# Mutating a minibinder against a bacterial quinone oxidoreductase

The target is a bacterial FMN-dependent NADH:quinone oxidoreductase.

Target sequence: MIDTLIINAHPDRHSTASATNRMVAHLLTKLPAGSVQTVNLAEADIQPLDKAVLEMFTVTLFQGQQPNEEQAALQARLMSVVNQVKSARRLVIAYPMYNFAIPALLKDWLDNLVMPGETFRYGEDGTPKGLMGEHKVLLLQASGSVYSEGPMAQMDFASSYLKTLLGGFLGFASVDTVYAEGTAGNWEAAVQRACAKIDAVYDHFIA

Starting binder: GESLQELFSELFDVDPGDREKMAEVSRRLLDRIRELAAAGALTPRDKELIEAFYFMQVDLDYGYPFGFSDDDLIEMIRLAS

Here is the predicted structure of the unmutated complex.
């Protein structure tokens, strides 16, 4: 069992110019050795929710047929995301903001995580009830402009989406957010402020 | 009576343009869910199928033109709760 799962959605985990990667590196210096697993989505072969997946659900779930070899592999890929997140007490999602939103691979990963009976259930009135209440989330968002406040704040469809999905729909116990923003200006200062904020929320996140 | 697995399989085989057949199969499925729920006979598998179906229709916004109203879908999930 791991204490912390880090999902890094930056397309290049080796980039030293990435504020996303710098925040992850900083957090790793604080986490106990052997307590963390990092997944780099660019290298993780994430299954998108596509025609093949929908057909697999129709055939195997609703029509009661046995999966063929390709469909069995799809089932395993989908459930690996759910099982990995459920096995960790803490989830970190680190990503750059692309076009006001999360990177596409992160969206694919989230589509795998939203699974009825596993990460949420429906109540009697059809409203979702999250099942992730024993788990915590830390978001590490990087952006060239400032989105946590000011005139661009209404254009943040990344952290706002994740807070709604993870905190509201899936019921994670807390969703702390750290912004490395304004990196198009003084990049080093933006990263240093973000790392200080990680330090400030760390005790709450690991509690 | 027919199992929910059999009715779901039939539902997914209906040509979406065949509105009469779609309405017929949809009604039979909902009536069977009502019947099983009233008898306390919905199995864990039955409930899983109903929940997965609700998820596909409502939260994935699948948009497939089955023969269920919004109220039918809510009833379905309530009975499976």
């Amino acid at each position: 069992m791991i204490d912390t799962l880090i999902i890094n959605a930056h397309p290049d985990r080796h980039s030293t110019a990435s504020a996303t990667n710098r925040m992850v590196a900083h957090l790793l210096t604080k986490l106990p050795a052997g307590s963390v697993q990092t997944v780099n989505l660019a290298e993780a072969d994430i299954q998108p929710l596509d025609k093949a997946v929908l057909e697999m659900f129709t055939v195997t779930l609703f029509q009661g047929q046995q999966p063929n070899e390709e469909q069995a592999a799809l089932q395993a890929r989908l459930m690996s995301v759910v099982n990995q997140v459920k096995s960790a007490r803490r989830l970190v999602i680190a990503y750059p903001m692309y076009n006001f939103a999360i990177p596409a691979l992160l969206k694919d990963w989230l589509d795998n995580l939203v699974m009825p009976g596993e990460t949420f259930r429906y109540g009697e009135d059809g409203t979702p009830k999250g099942l992730m209440g024993e788990h915590k989330v830390l978001l590490l968002q990087a952006s060239g402009s400032v989105y946590s406040e000011g005139p661009m704040a209404q254009m943040d469809f990344a952290s706002s989406y994740l807070k709604t999905l993870l905190g509201g729909f899936l019921g994670f116990a807390s969703v702390d957010t750290v912004y490395a923003e304004g990196t198009a200006g003084n990049w080093e200062a933006a990263v240093q402020r973000a790392c200080a904020k990680i330090d400030a929320v760390y005790d709450h996140f690991i509690a | 009576g027919e199992s929910l697995q059999e009715l779901f399989s039939e539902l997914f085989d209906v040509d979406p343009g065949d509105r009469e057949k779609m309405a017929e199969v949809s009604r039979r499925l909902l009536d069977r869910i009502r019947e099983l729920a009233a008898a306390g006979a919905l199995t864990p598998r039955d409930k899983e199928l109903i929940e997965a179906f609700y998820f596909m229709q409502v939260d994935l916004d699948y948009g497939y033109p089955f023969g269920f109203s919004d109220d039918d879908l809510i009833e379905m999930i309530r009975l499976a709760s």

All structures and changes in binding here are computed predictions, not laboratory measurements.

## Trial 1: F53T/F55R

On binder helix 3, F53 touches target F62, and F55 lies against target V114, P116, F120 and Y122. What does F53T/F55R do?

It scores far below the starting design, which remains the reference. No reliable complex is predicted, probably because a small polar group and a charge poorly replace rings on hydrophobic surfaces.

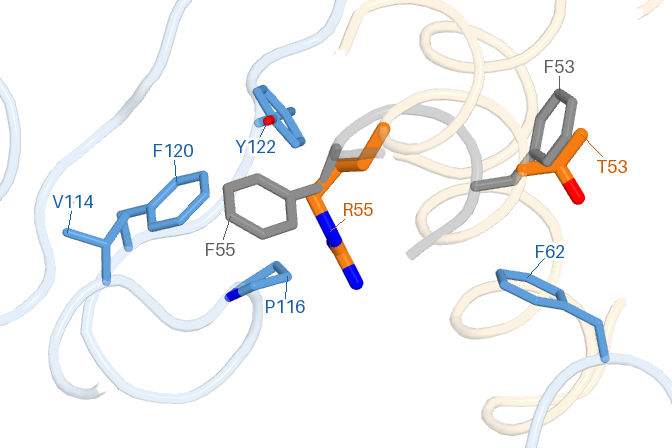
F53T/F55R overlaid on the earlier pose, with old side chains gray, new ones orange, and target F62, V114, P116, F120 and Y122 blue. Only one of the repeated predictions is pictured each time, with dashes for its possible hydrogen bonds; the discussion ignores those that don't recur across predictions.

## Trial 2: F12K/I77F

F12 on binder helix 1 meets target T58 and F62; I77 on helix 4 meets target Y122. How does F12K/I77F fare?

The pair is predicted to be very damaging, leaving the binder's placement uncertain. Lysine may bury a charge, or phenylalanine may crowd target Y122.

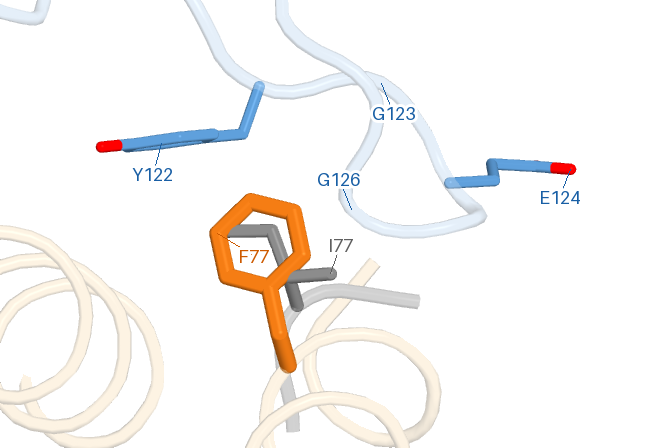
I77F beside target Y122, G123, E124 and G126.

## Trial 3: G17D/M56F/P65V

Binder M56, on helix 3, touches target F62, while loop residues G17 and P65 make no lasting contact. Where does G17D/M56F/P65V rank?

It ranks higher and becomes the reference. Binder F56 reaches target F57 as well as F62, while the loop positions stay uninvolved. Extra aromatic packing is the likeliest explanation, though no mutation is tested alone.

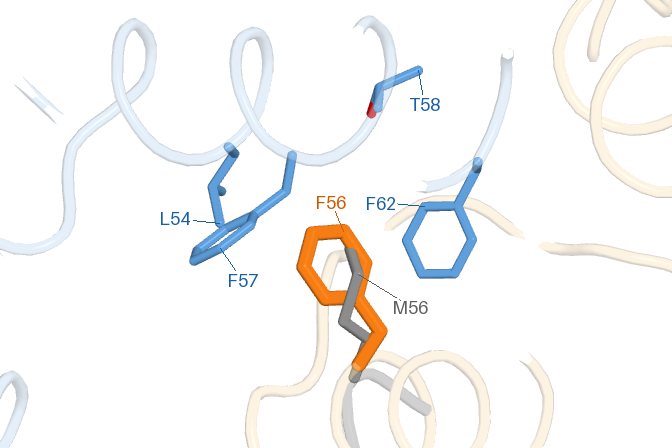
M56F among target L54, F57, T58 and F62.

## Trial 4: F56I/D59F/R78K

Binder F56 spans target F57 and F62, D59 on helix 3 hydrogen-bonds to target Y122, and R78 touches target E124. What follows from F56I/D59F/R78K?

The variant scores below the reference. F59 meets target Y122 and F169, and K78 meets target D125, but I56 misses target F57 and binder E51 loses its hydrogen bond to target Y122. The losses may outweigh the new packing.

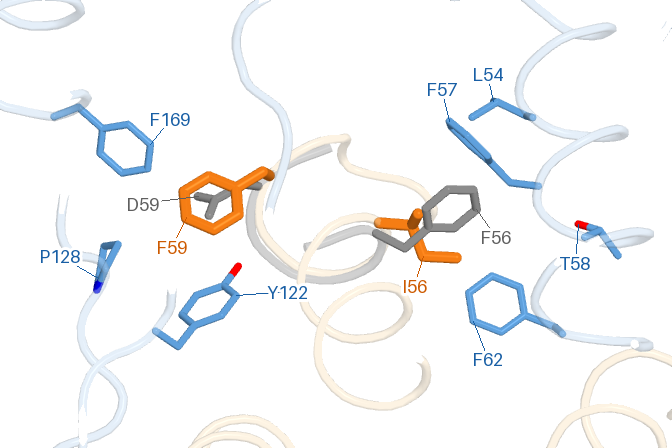
F56I/D59F with target F57, F62, Y122 and F169.

## Trial 5: F8I/F12W/F56Y

Binder F8, F12 and F56 surround target F62. How does this cluster respond to F8I/F12W/F56Y?

The mutations are predicted to destabilize the complex greatly. No dependable arrangement emerges, suggesting that the cluster needs particular shapes as well as hydrophobicity.

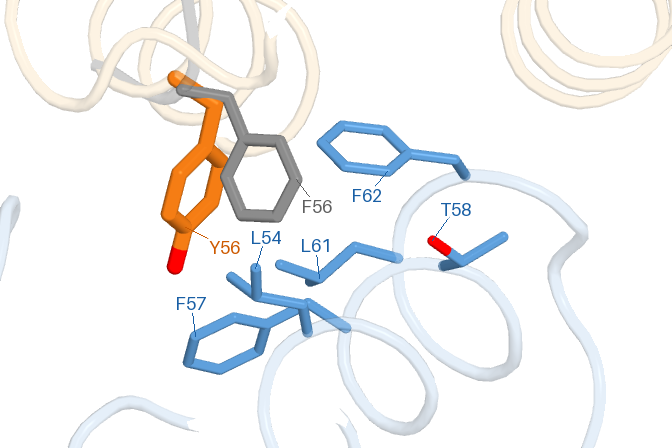
F56Y near target L54, F57, L61 and F62.

## Trial 6: D13N/E51P/D59E

E51, on binder helix 3, forms a salt bridge with target R121 and a hydrogen bond to target Y122's backbone. Binder D13 and D59 hydrogen-bond to target Q63 and Y122, respectively. What comes of D13N/E51P/D59E?

This design ranks lower than the reference. N13 keeps its bond, but P51 and E59 only graze target Y122. Proline removes the salt bridge and may also distort the helix.

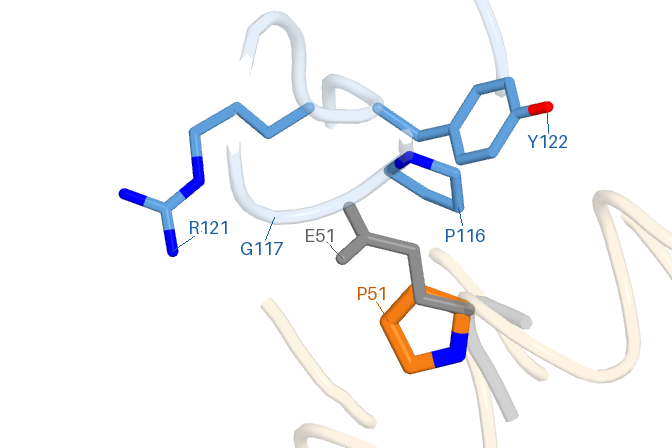
E51P beside target P116, R121 and Y122.

## Trial 7: E51S/F56Y

Binder E51 engages target P116, R121 and Y122, while F56 contacts target F57 and F62. Do the hydroxyls of E51S/F56Y suit these sites?

They are predicted to be damaging. S51 scarcely reaches target Y122, and Y56 leaves target F62, packing against L54, F57 and P116. Serine, short and neutral, probably cannot do glutamate's job.

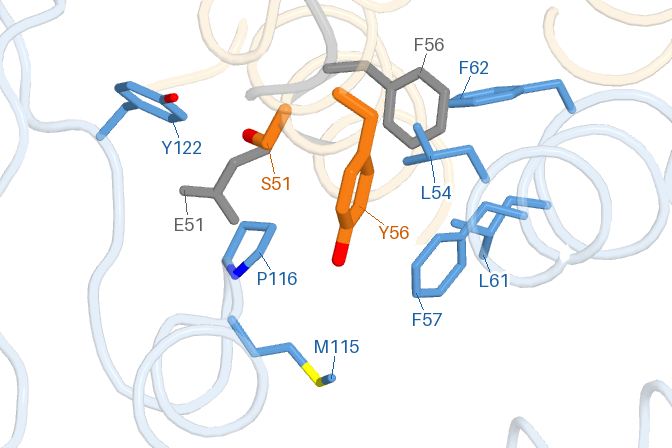
E51S/F56Y with target L54, F57, F62, P116 and Y122.

## Trial 8: S9N/E51W/F55W

Binder S9 shares a backbone hydrogen bond with target F62, E51 pairs with target R121, and F55 covers the patch around target V114. How does the bulkier S9N/E51W/F55W compare?

It scores far below the reference. N9 preserves serine's contacts, but W51 loses the salt bridge and W55 trades target V114 for F57. The tryptophans plausibly fit poorly.

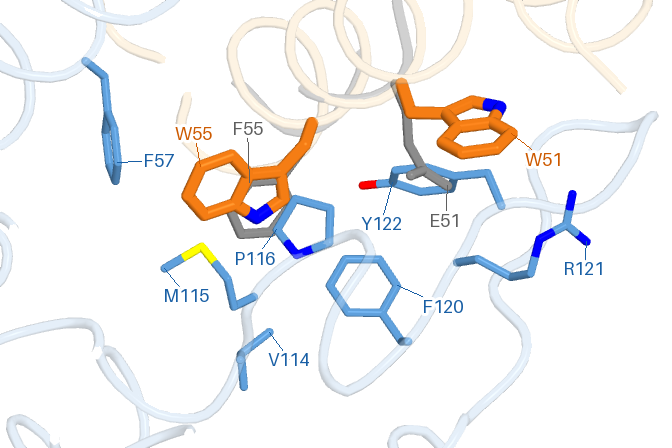
E51W/F55W among target F57, V114, P116, F120, R121 and Y122.

## Trial 9: F8K/S9Q/D59M

Binder F8 and S9 both contact target F62, and D59 bonds to target Y122. What is the effect of F8K/S9Q/D59M?

The combination is predicted to destabilize the complex severely. M59 finds target F120 and F169, but K8 makes only glancing contact, Q9 disengages, and binder Q5 loses its bonds to the target backbone. A loosened helix 1 could mask any benefit from methionine.

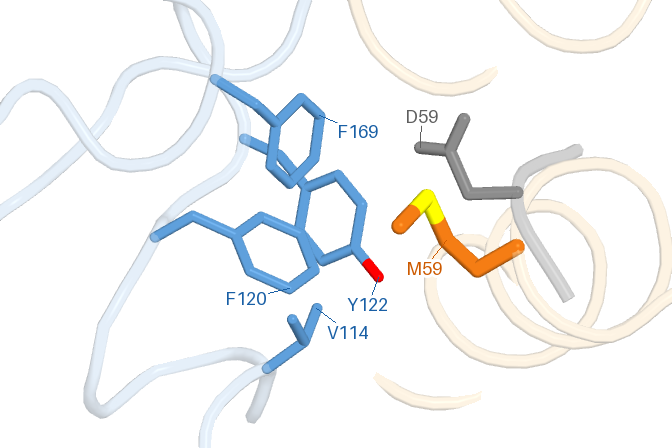
D59M near target V114, F120, Y122 and F169.

## Trial 10: F8Y/F12M/E51D

Binder F8 and F12 rest against target F62, while E51 pairs with target R121. Where do the fairly conservative mutations F8Y/F12M/E51D land?

They rank far lower than the reference. With no trustworthy model of the complex, contacts cannot explain why.

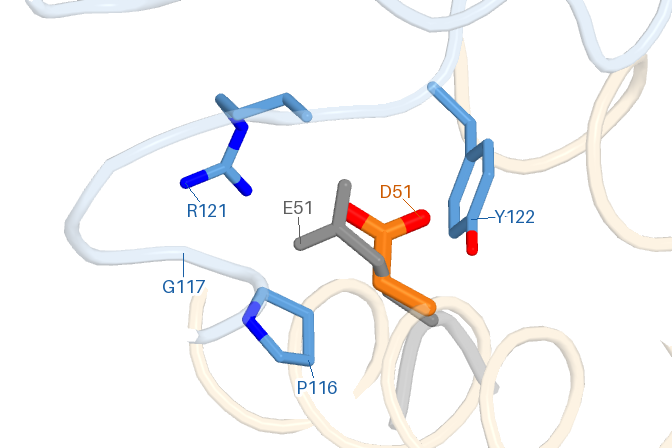
E51D beside target P116, R121 and Y122.

## Trial 11: A52N/D59M

On binder helix 3, A52 touches target L61 and F62, and D59 hydrogen-bonds to target Y122. What does A52N/D59M bring?

It scores far above the reference and takes its place. N52 keeps alanine's partners, M59 packs against target F169, and binder I77 gains target G126. Methionine may suit this aromatic neighborhood better than a charge does, provided helix 1 keeps the contacts it loses in trial 9. N52 may also contribute.

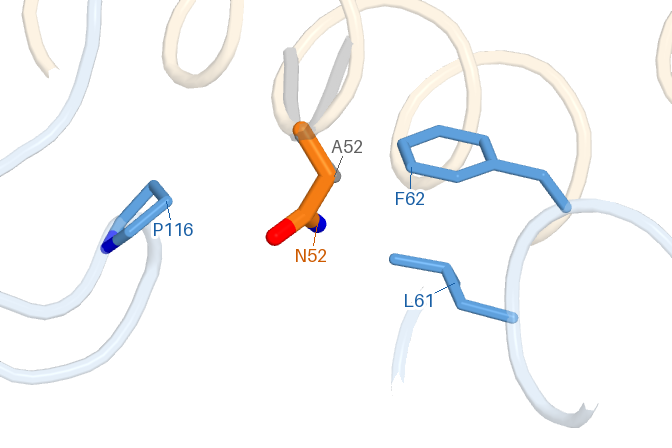
A52N with target L61, F62 and P116.

## Trial 12: R45K/E51R/S81R

Binder R45 hydrogen-bonds to the target backbone at L61, and the terminal S81 does so at G123 and E124. E51 pairs with target R121. How does R45K/E51R/S81R perform?

It is predicted to be highly damaging relative to the new reference. R81 gains a salt bridge to target E124, but K45 disengages and R51 merely brushes target Y122. Repulsion between binder R51 and target R121 may add to the cost.

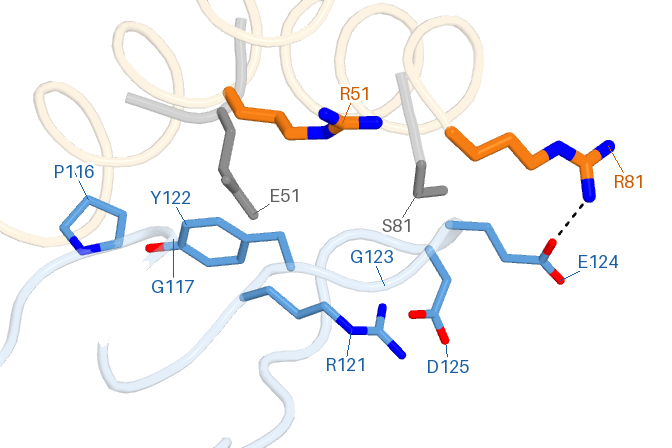
E51R/S81R along target R121, Y122, G123 and E124.

## Trial 13: E51D/F56Y/M59E

Binder E51 pairs with target R121, F56 meets target F57 and F62, and M59 touches target F169. What happens with E51D/F56Y/M59E?

The design ranks much lower. Y56 adds target L61, but D51 loses the salt bridge and backbone bond, and E59 leaves target F169. Charge without reach seems insufficient at binder position 51.

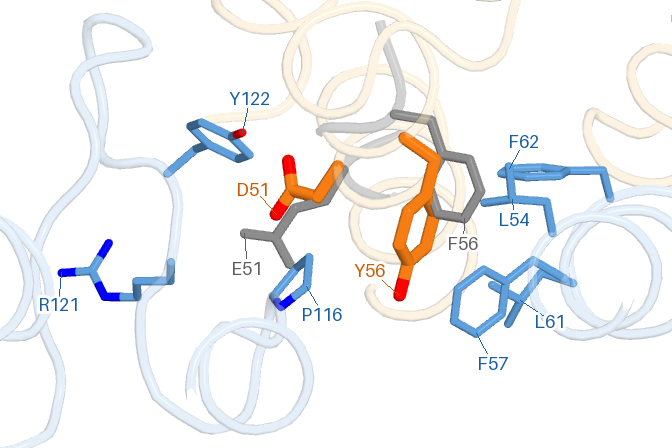
E51D/F56Y with target F57, L61, F62, R121 and Y122.

## Trial 14: L49G/F55K

On binder helix 3, L49 contacts target L61, and F55 covers target V114, P116 and F120. How does L49G/F55K score?

It falls far below the reference, with no credible placement on the target. Glycine removes a packing side chain and may weaken the helix, while lysine, like arginine earlier, probably mismatches the hydrophobic patch.

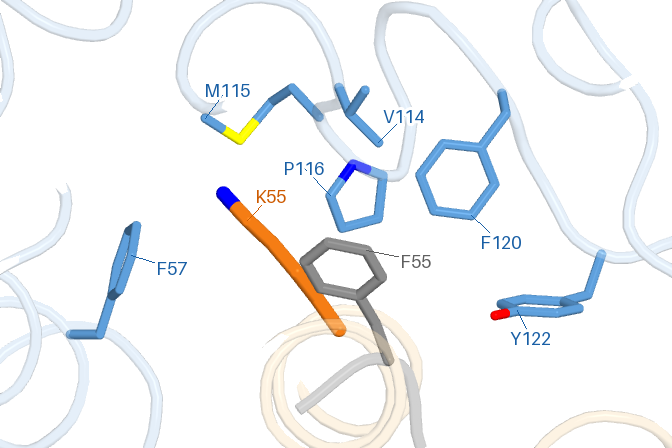
F55K near target V114, P116, F120 and Y122.

## Trial 15: L49V/E51Y

Binder L49 leans on target L61, and E51 bonds with target R121 and Y122. What results from L49V/E51Y?

The pair is predicted to destabilize the complex strongly. V49 shifts to target F62, and binder D13 loses its bond to target Q63. Y51 keeps the backbone bond but cannot form a salt bridge, suggesting that glutamate's charge matters too.

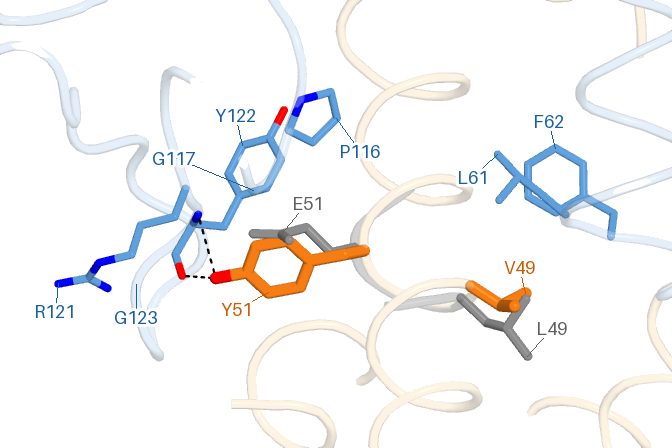
L49V/E51Y beside target L61, F62, R121 and Y122.

## What the predictions favor

The best design, from trial 11, carries G17D/A52N/M56F/D59M/P65V and ranks far higher than the start.

Final binder: GESLQELFSELFDVDPDDREKMAEVSRRLLDRIRELAAAGALTPRDKELIENFYFFQVMLDYGYVFGFSDDDLIEMIRLAS

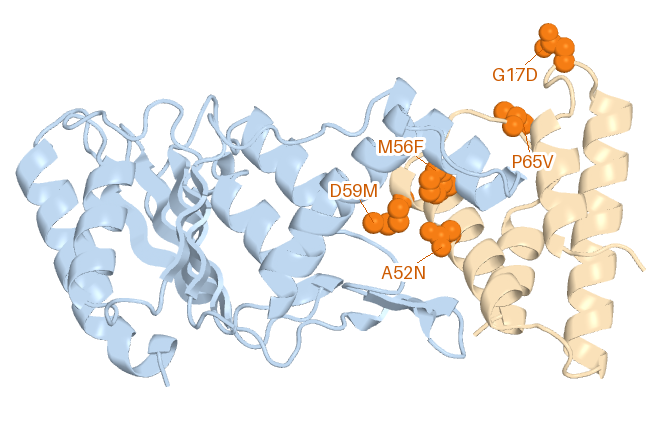
The final complex, with the target pale blue, the binder pale orange and mutated side chains as orange spheres.

The predictions favor surrounding target F62 with phenylalanines at binder positions 8, 12, 53 and 56. Nearby, binder L49 and N52 pack against target L61, while Q5, S9, D13 and R45 supply hydrogen bonds. They also favor hydrophobic side chains along helix 3: F55 against target V114, P116 and F120, and M59 against target F169.

At binder position 51, glutamate appears to offer both the length and the charge to engage target R121 and the Y122 backbone; every variant replacing it ranks lower. The predictions also disfavor charges at binder positions 8, 12 and 55, and tyrosine or isoleucine at 56. Because every trial combines mutations, these preferences for individual positions remain inferences.